Nanobody design against a Paenibacillaceae DUF2577 domain-containing protein

Target sequence: MALLIEGGPVSQFKALVREIGHNKDVDIEFATILAPLPDIRIKIDNMPIELDADDVTVCEHLRDHKREVTINGGEVVEMTVMSPIKAGDRVAVAMYADNQGYLVIDRI

Starting nanobody, numbered sequentially along the chain: EVQLQASGGGLVQAGGSLRLSCAASRSLSSFFRLGWYRQAPGKQRELVASIFDGGGTKYPDSVKGRFAISRDNAENTVYLQMNSLKPEDTAVYYCNTKAYDNEQFWGQGTQVTVSS

The predicted pose of the binder on its target:
């Protein structure tokens, strides 16, 4: 859909530059966790919709996962890290250009 | 109220393909998310493909690369192309939509059976 541009010549030029120069980038938004994993629900600020587990991808470090670690320079052992997500948490969410996907990046 | 009519299921041999269709009674652009789910006997319903209003898609690892969701806004129809089918894909498949007011709508299931 073409952008309808209103205003005088300077305003029209500014609007055109924004339209032509717009890169379909990732937007970073903030959200509140309404329910934790596995049936995660989040509410992105200023969006009316709630995102559910089928709408979002959660970064690995926020999910249950395993890591190899050493303790005091000893042998490598495996540690199970549990998800830290709780209701009420604030998170950063990447929104792919034009609502193409949602990634929960980290708590803030 | 939204009506969703799923079709295209059937019996197919392993390695074969099927395309499921889901006709909606309302413009597809009115939905935040369109999706296909499946449920095998004794198992929980699971997402197999979704497409957001902006065109982004999401697939679980079990079907990634084999299934493709698409939509035809002129026909108000969502499709699921299923390739390289395996017996493990045997299930009842359901189409689902999620509107911007968080309401979800479900179609009737269509049986897909993959024989070895």
């Amino acid at each position: 859909m073409a952008l309808l541009i209103e205003g005088g010549p300077v305003s029209q030029f500014k609007a055109l530059v924004r339209e032509i120069g717009h890169n379909k980038d990732v937007d970073i938004e903030f959200a509140t966790i309404l329910a934790p994993l596995p049936d995660i629900r989040i509410k992105i600020d200023n969006m009316p919709i709630e995102l559910d587990a089928d709408d979002v991808t959660v970064c690995e470090h926020l999910r249950d996962h395993k890591r190899e670690v050493t303790i005091n320079g000893g042998e490598v052992v495996e540690m199970t890290v549990m998800s830290p997500i709780k209701a009420g948490d604030r998170v950063a969410v990447a929104m792919y250009a034009d609502n193409q996907g949602y990634l929960v990046i980290d708590r803030i | 109220e939204v009506q969703l009519q799923a079709s295209g299921g059937g019996l197919v041999q392993a390695g074969g393909s099927l395309r499921l269709s889901c006709a909606a009674s309302r413009s597809l652009s009115s939905f935040f998310r369109l999706g296909w789910y499946r449920q095998a006997p004794g198992k929980q319903r699971e997402l197999v493909a979704s497409i957001f209003d902006g065109g982004g898609t999401k697939y679980p690892d079990s079907v990634k690369g084999r299934f493709a969701i698409s939509r035809d806004n002129a026909e108000n129809t969502v499709y699921l192309q299923m390739n390289s089918l395996k017996p493990e894909d045997t299930a009842v498949y359901y189409c689902n939509t999620k509107a911007y007011d968080n309401e979800q709508f479900w179609g009737q299931g269509t049986q897909v059976t993959v024989s070895s």

All complexes were modeled, and the binding outcomes drawn from them are predictions, not measurements.

The first trial, F52S/D53V, was predicted to be a large impairment. In the binder's CDR2, Phe52 had rested against target Asp55, Gly101 and Tyr102, while Asp53 only grazed target Asn99. The variant could not be placed reliably. Losing the ring was a plausible cause, though the changes were not separated.

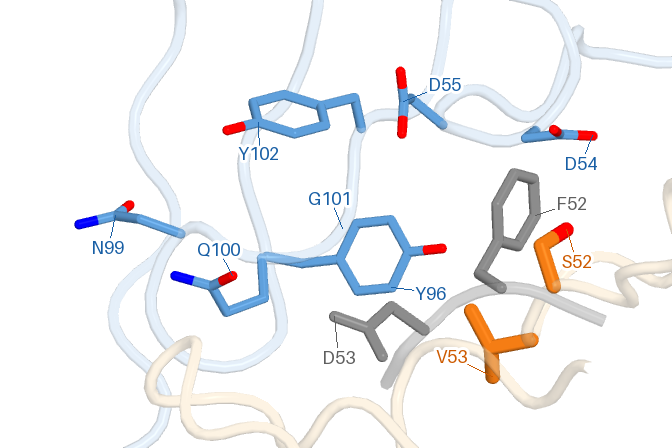
F52S/D53V near target Asp55, Asn99, Gly101 and Tyr102, with old side chains gray, new ones orange and target residues blue. Throughout, dashed lines are the polar contacts of just the one model drawn; only those that persist from model to model count as bonds in the text.

F52Y/G56L tightened the predicted hold on the target and became the working design. Binder Tyr52 added a hydroxyl and hydrogen-bonded to target Asp55 and the Asp54 backbone. Also in CDR2, Leu56 lay against target Ala97 and Gln100, where glycine had made little contact, and both it and binder Gly55 gained backbone hydrogen bonds to Gln100. Either change could have helped.

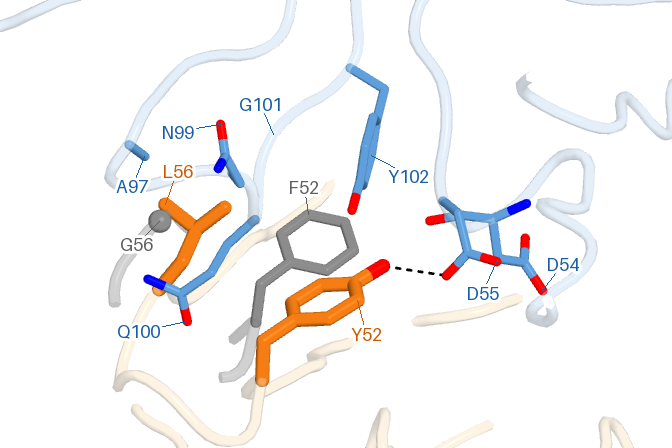
F52Y/G56L near target Asp54, Asp55, Ala97 and Gln100.

With R33L/L56I, the binder was expected to grip far more loosely than the working design, and no dependable complex emerged. Binder Arg33, in CDR1, had formed salt bridges with target Asp52 and Asp55, which leucine cannot do. Isoleucine may also have fitted poorly against target Ala97 and Gln100.

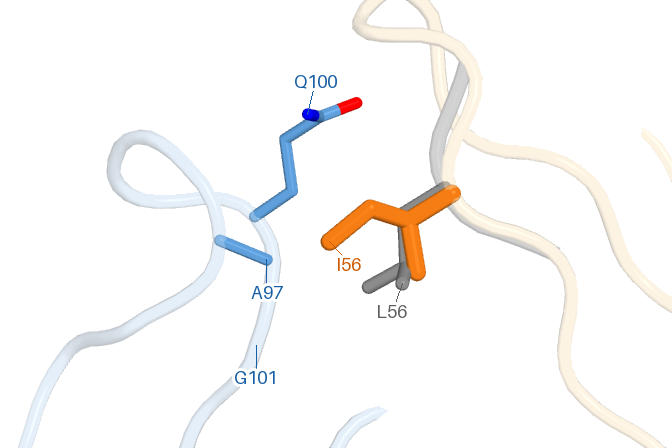
L56I, overlaid on the earlier design's pose, near target Ala97 and Gln100.

The F32M/Y52K variant underperformed the working design in predicted binding. In CDR1, binder Phe32 had touched target Ile49 and Leu51, whereas methionine reached only Ile49. Binder Lys52 traded the tyrosine's hydrogen bonds for a salt bridge with target Asp55 and a bond to the Gln100 backbone, but the pair still fell short.

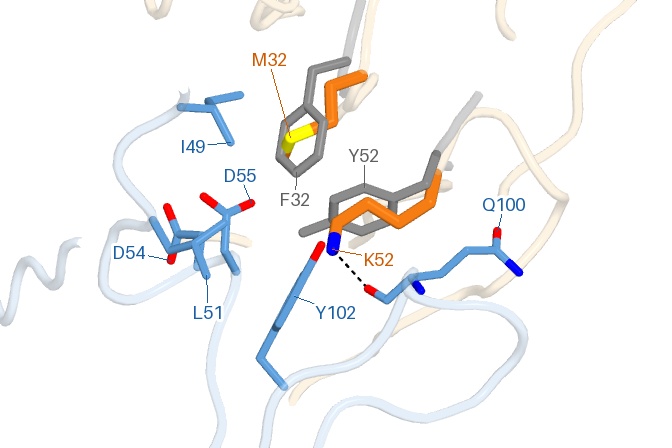
F32M/Y52K near target Ile49, Leu51, Asp55 and Gln100.

Y52R appeared to improve modeled binding and joined Leu56 in the working design. Binder Arg52 gave up the tyrosine's bonds to target Asp54 and Asp55, stayed against Gln100, and hydrogen-bonded to the Gln100 backbone and Tyr102. It formed no salt bridge, so its reach and multiple hydrogen-bond donors may have mattered more than its charge.

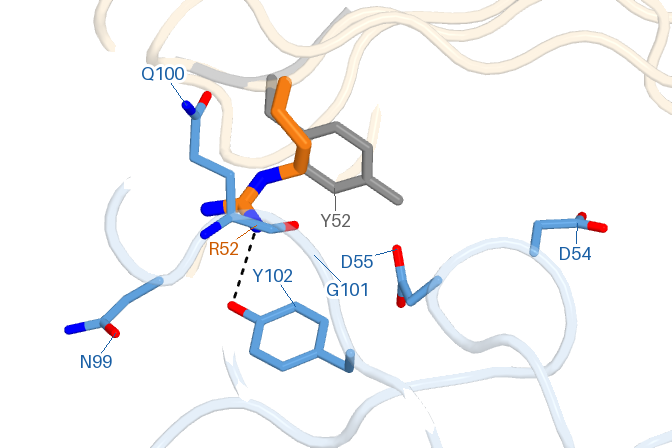
Y52R near target Asp54, Asp55, Gln100 and Tyr102.

Modeling suggested that L56V cost the binder affinity. The shorter valine still touched target Gln100 but no longer reached Ala97, and binder residues 55 and 56 lost their backbone bonds to Gln100. New hydrogen bonds from binder Arg52 and Asp53 apparently did not compensate.

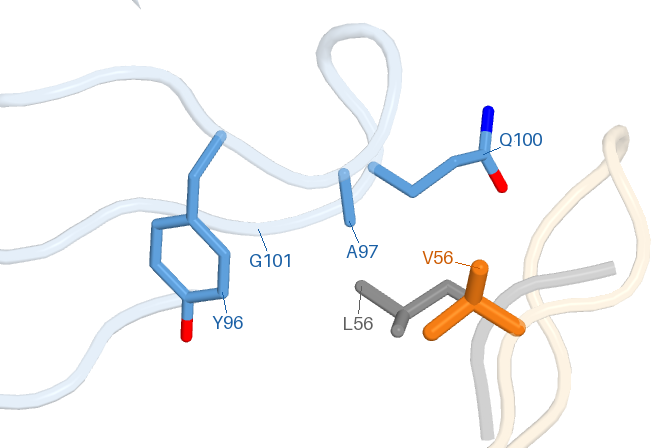
L56V near target Ala97 and Gln100.

R33P/Y100H was, by prediction, a severe impairment, with no trustworthy placement on the target. Proline removed binder Arg33's salt bridges to target Asp52 and Asp55 and may have strained the backbone. Binder Tyr100, in CDR3, had only brushed target Ile49, making the arginine's loss the likelier cause.

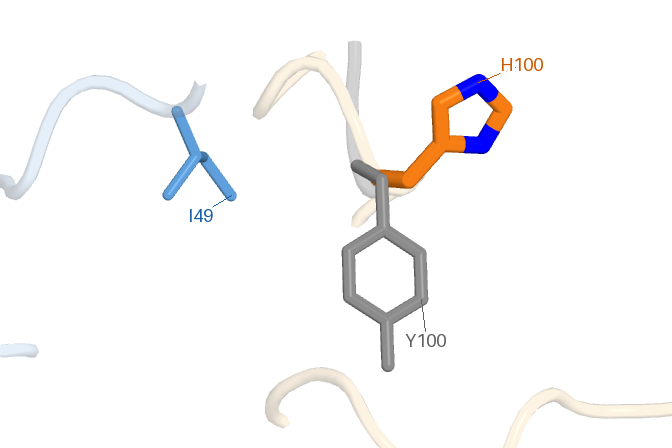
Y100H, overlaid on the earlier design's pose, near target Ile49.

F32M alone left the computed hold looser than the working design's. Binder Met32 again kept target Ile49 and lost Leu51, suggesting that a flexible chain covered this hydrophobic pair less well than a flat ring. This could also explain some or all of the F32M/Y52K result.

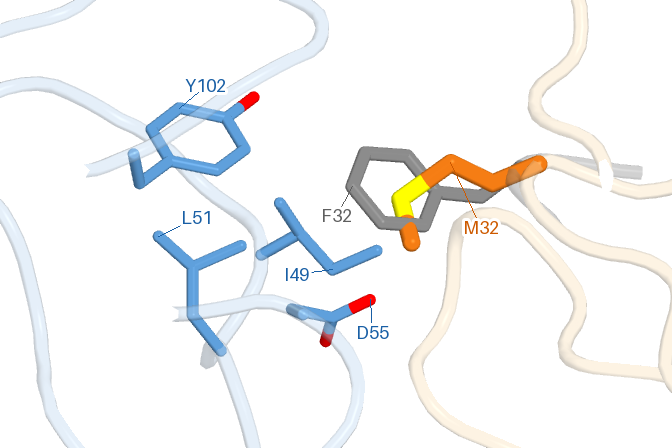
F32M near target Ile49 and Leu51.

Once G54N/N102G was made, the predicted grip was much weaker. Binder Asn102, in CDR3, had lain against target Ile49 and Glu50 and bonded to the Glu50 backbone; glycine kept no lasting contact. In CDR2, Asn54 touched target Gln100, but binder residues 54 and 55 lost their backbone bonds to it, and Arg52 lost its bond to target Tyr102. Both loops gave up contacts, so neither change could be singled out.

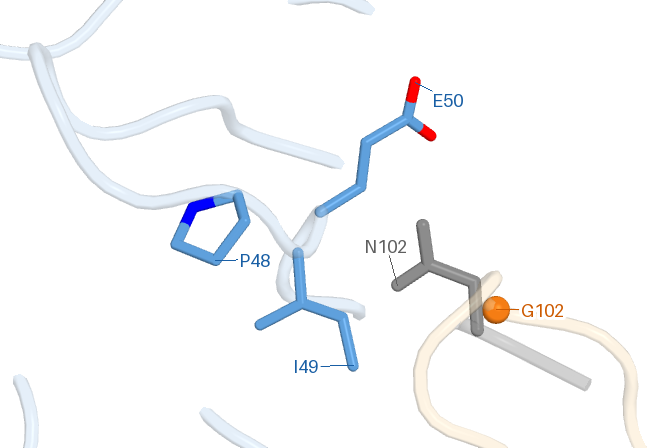
N102G near target Pro48, Ile49 and Glu50.

In predicted binding, F32L/G55S fell far below the working design. Binder Leu32 held target Ile49 but missed Leu51. Binder Ser55 kept the glycine's backbone bond to target Gln100, yet binder Arg52 exchanged its bond to target Tyr102 for contact with Asp55, and binder Lys58 lost its bond to the target's Asp54 backbone. Either change may have contributed.

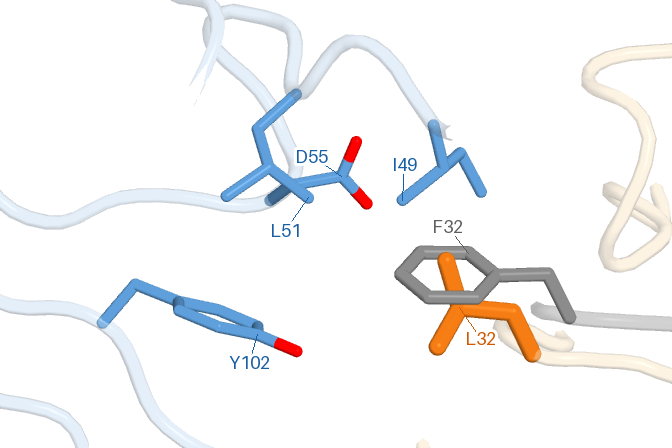
F32L near target Ile49 and Leu51.

G54L appeared to have little effect on modeled binding and was not kept. Binder Leu54 preserved the backbone bond to target Gln100 and also leaned against that residue, while binder Phe32 regained a contact with target Tyr102 that it had made at the start. The position evidently had room for a side chain, though the extra contacts brought no clear gain.

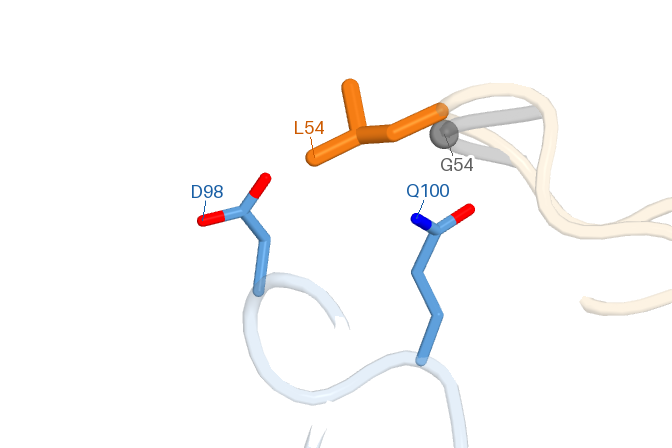
G54L near target Asp98 and Gln100.

Modeling suggested that the binder lost affinity with F32Y. Despite keeping the ring, binder Tyr32 touched target Ile49 without Leu51, and binder Arg52 lost its bond to target Tyr102. The added hydroxyl may have been too bulky or polar for this hydrophobic spot.

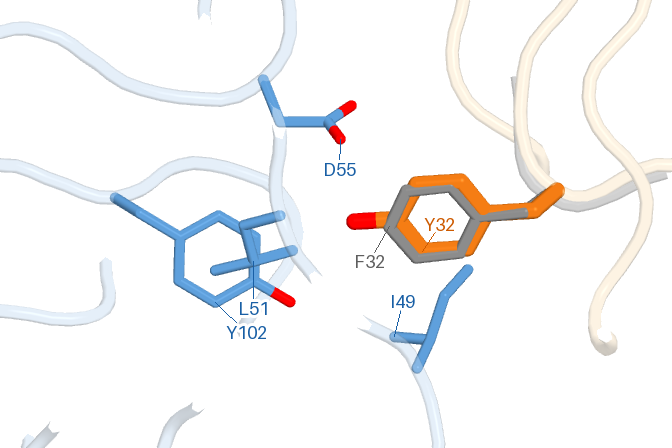
F32Y near target Ile49, Leu51 and Tyr102.

R52L/G55N came out as a major predicted impairment. Binder Leu52 sat against target Asp55 and Tyr102 but could not supply the arginine's hydrogen bonds, and binder Asn55 made no stable contact. All three backbone bonds from binder residues 54 to 56 to target Gln100 disappeared, as did binder Gln104's bond to target Asp52. Either change might have displaced CDR2.

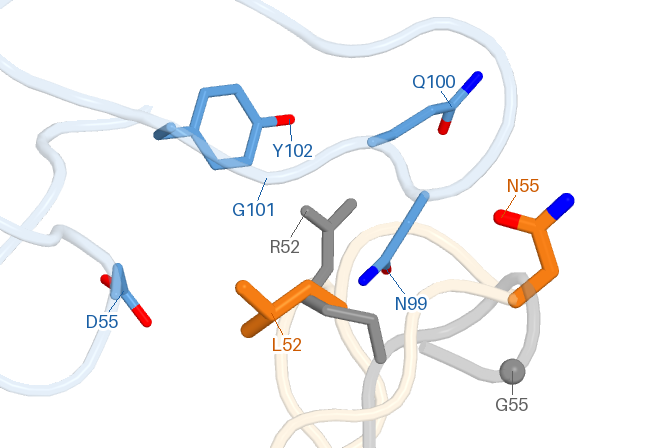
R52L/G55N near target Asp55, Gln100 and Tyr102.

F32L/L56K left the modeled hold much looser. Binder Lys56 kept the leucine's contacts with target Ala97 and Gln100 and added Tyr96, while binder Leu32 again missed target Leu51. That pointed toward position 32, but the contacts did not explain the size of the drop, and a cost from placing a charge at 56 remained possible.

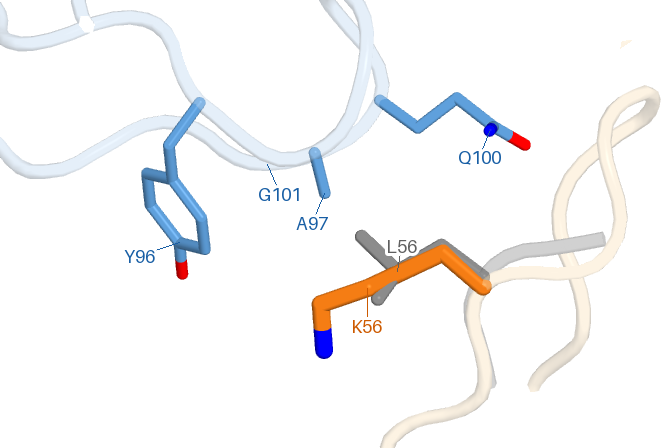
L56K near target Tyr96, Ala97 and Gln100.

With R33D, the binder was expected to grip far more weakly, and no convincing complex was found. The change replaced the positive partner of target Asp52 and Asp55 with a negative charge that probably repelled them. As a single change, it gave the clearest evidence for binder Arg33's importance.

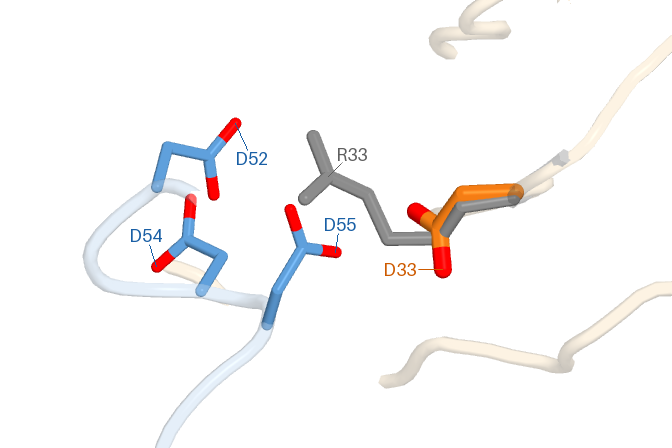
R33D, overlaid on the earlier design's pose, near target Asp52, Asp54 and Asp55.

R52T/K98H greatly underperformed the working design in the prediction, and its position on the target was unresolved. Threonine was probably too short to span target Gln100 and Tyr102 as binder Arg52 had. In CDR3, binder Lys98 had formed salt bridges with target Asp52 and Asp55, touched Ile49 and bonded to the Glu50 backbone. A shorter, mostly neutral histidine was unlikely to do all this, but the two effects were not separated.

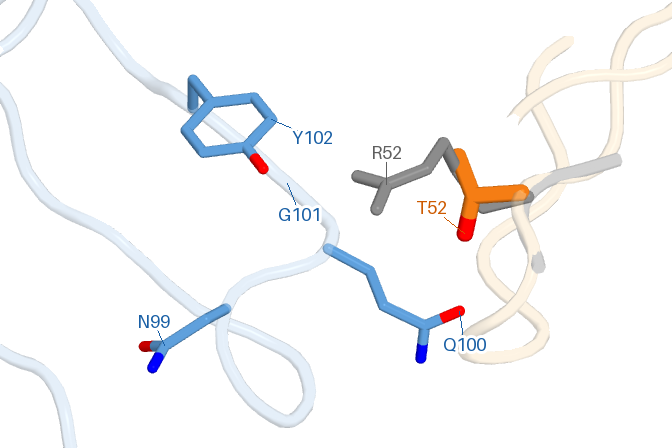
R52T, overlaid on the earlier design's pose, near target Gln100 and Tyr102.

The best design overall carried F52R/G56L relative to the start. It was predicted to bind far better, with a confidently modeled interface.

Final sequence: EVQLQASGGGLVQAGGSLRLSCAASRSLSSFFRLGWYRQAPGKQRELVASIRDGGLTKYPDSVKGRFAISRDNAENTVYLQMNSLKPEDTAVYYCNTKAYDNEQFWGQGTQVTVSS

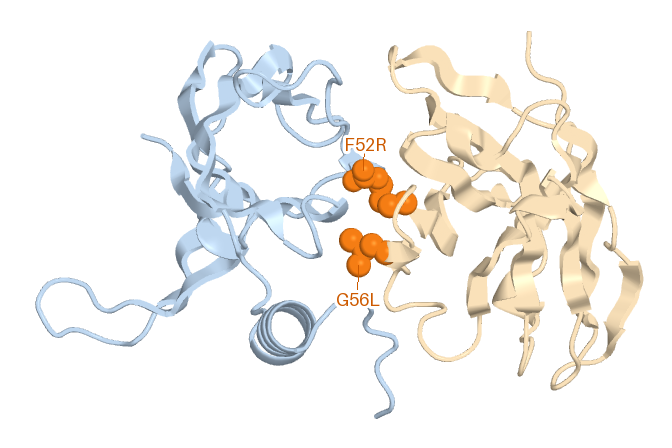
The final complex, with the target pale blue, the binder pale orange and the side chains that differ from the start as orange spheres.

The predictions favored a binder that met target Asp52 and Asp55 with long, positive side chains, Arg33 and Lys98, and covered target Ile49 and Leu51 with Phe32. Around target Gln100, they favored a long hydrogen-bond donor at binder position 52, with arginine the best tried, and a leucine at 56 that reached target Ala97. Binder residues 54 to 56 supplied backbone bonds to Gln100, with glycine or leucine acceptable at 54 and glycine the safest choice at 55. Binder Asn102 and Gln104 engaged target Glu50 and Asp52, respectively, while Tyr37, Leu47 and Lys58 surrounded target Asp54, though none was tested on its own.

The predictions disfavored a negative charge at binder position 33, methionine or tyrosine at 32, and valine at 56. On weaker evidence from paired changes, they also argued against neutral residues at 33, leucine at 32, short or aliphatic residues at 52, and replacing Gly55, Lys98 or Asn102.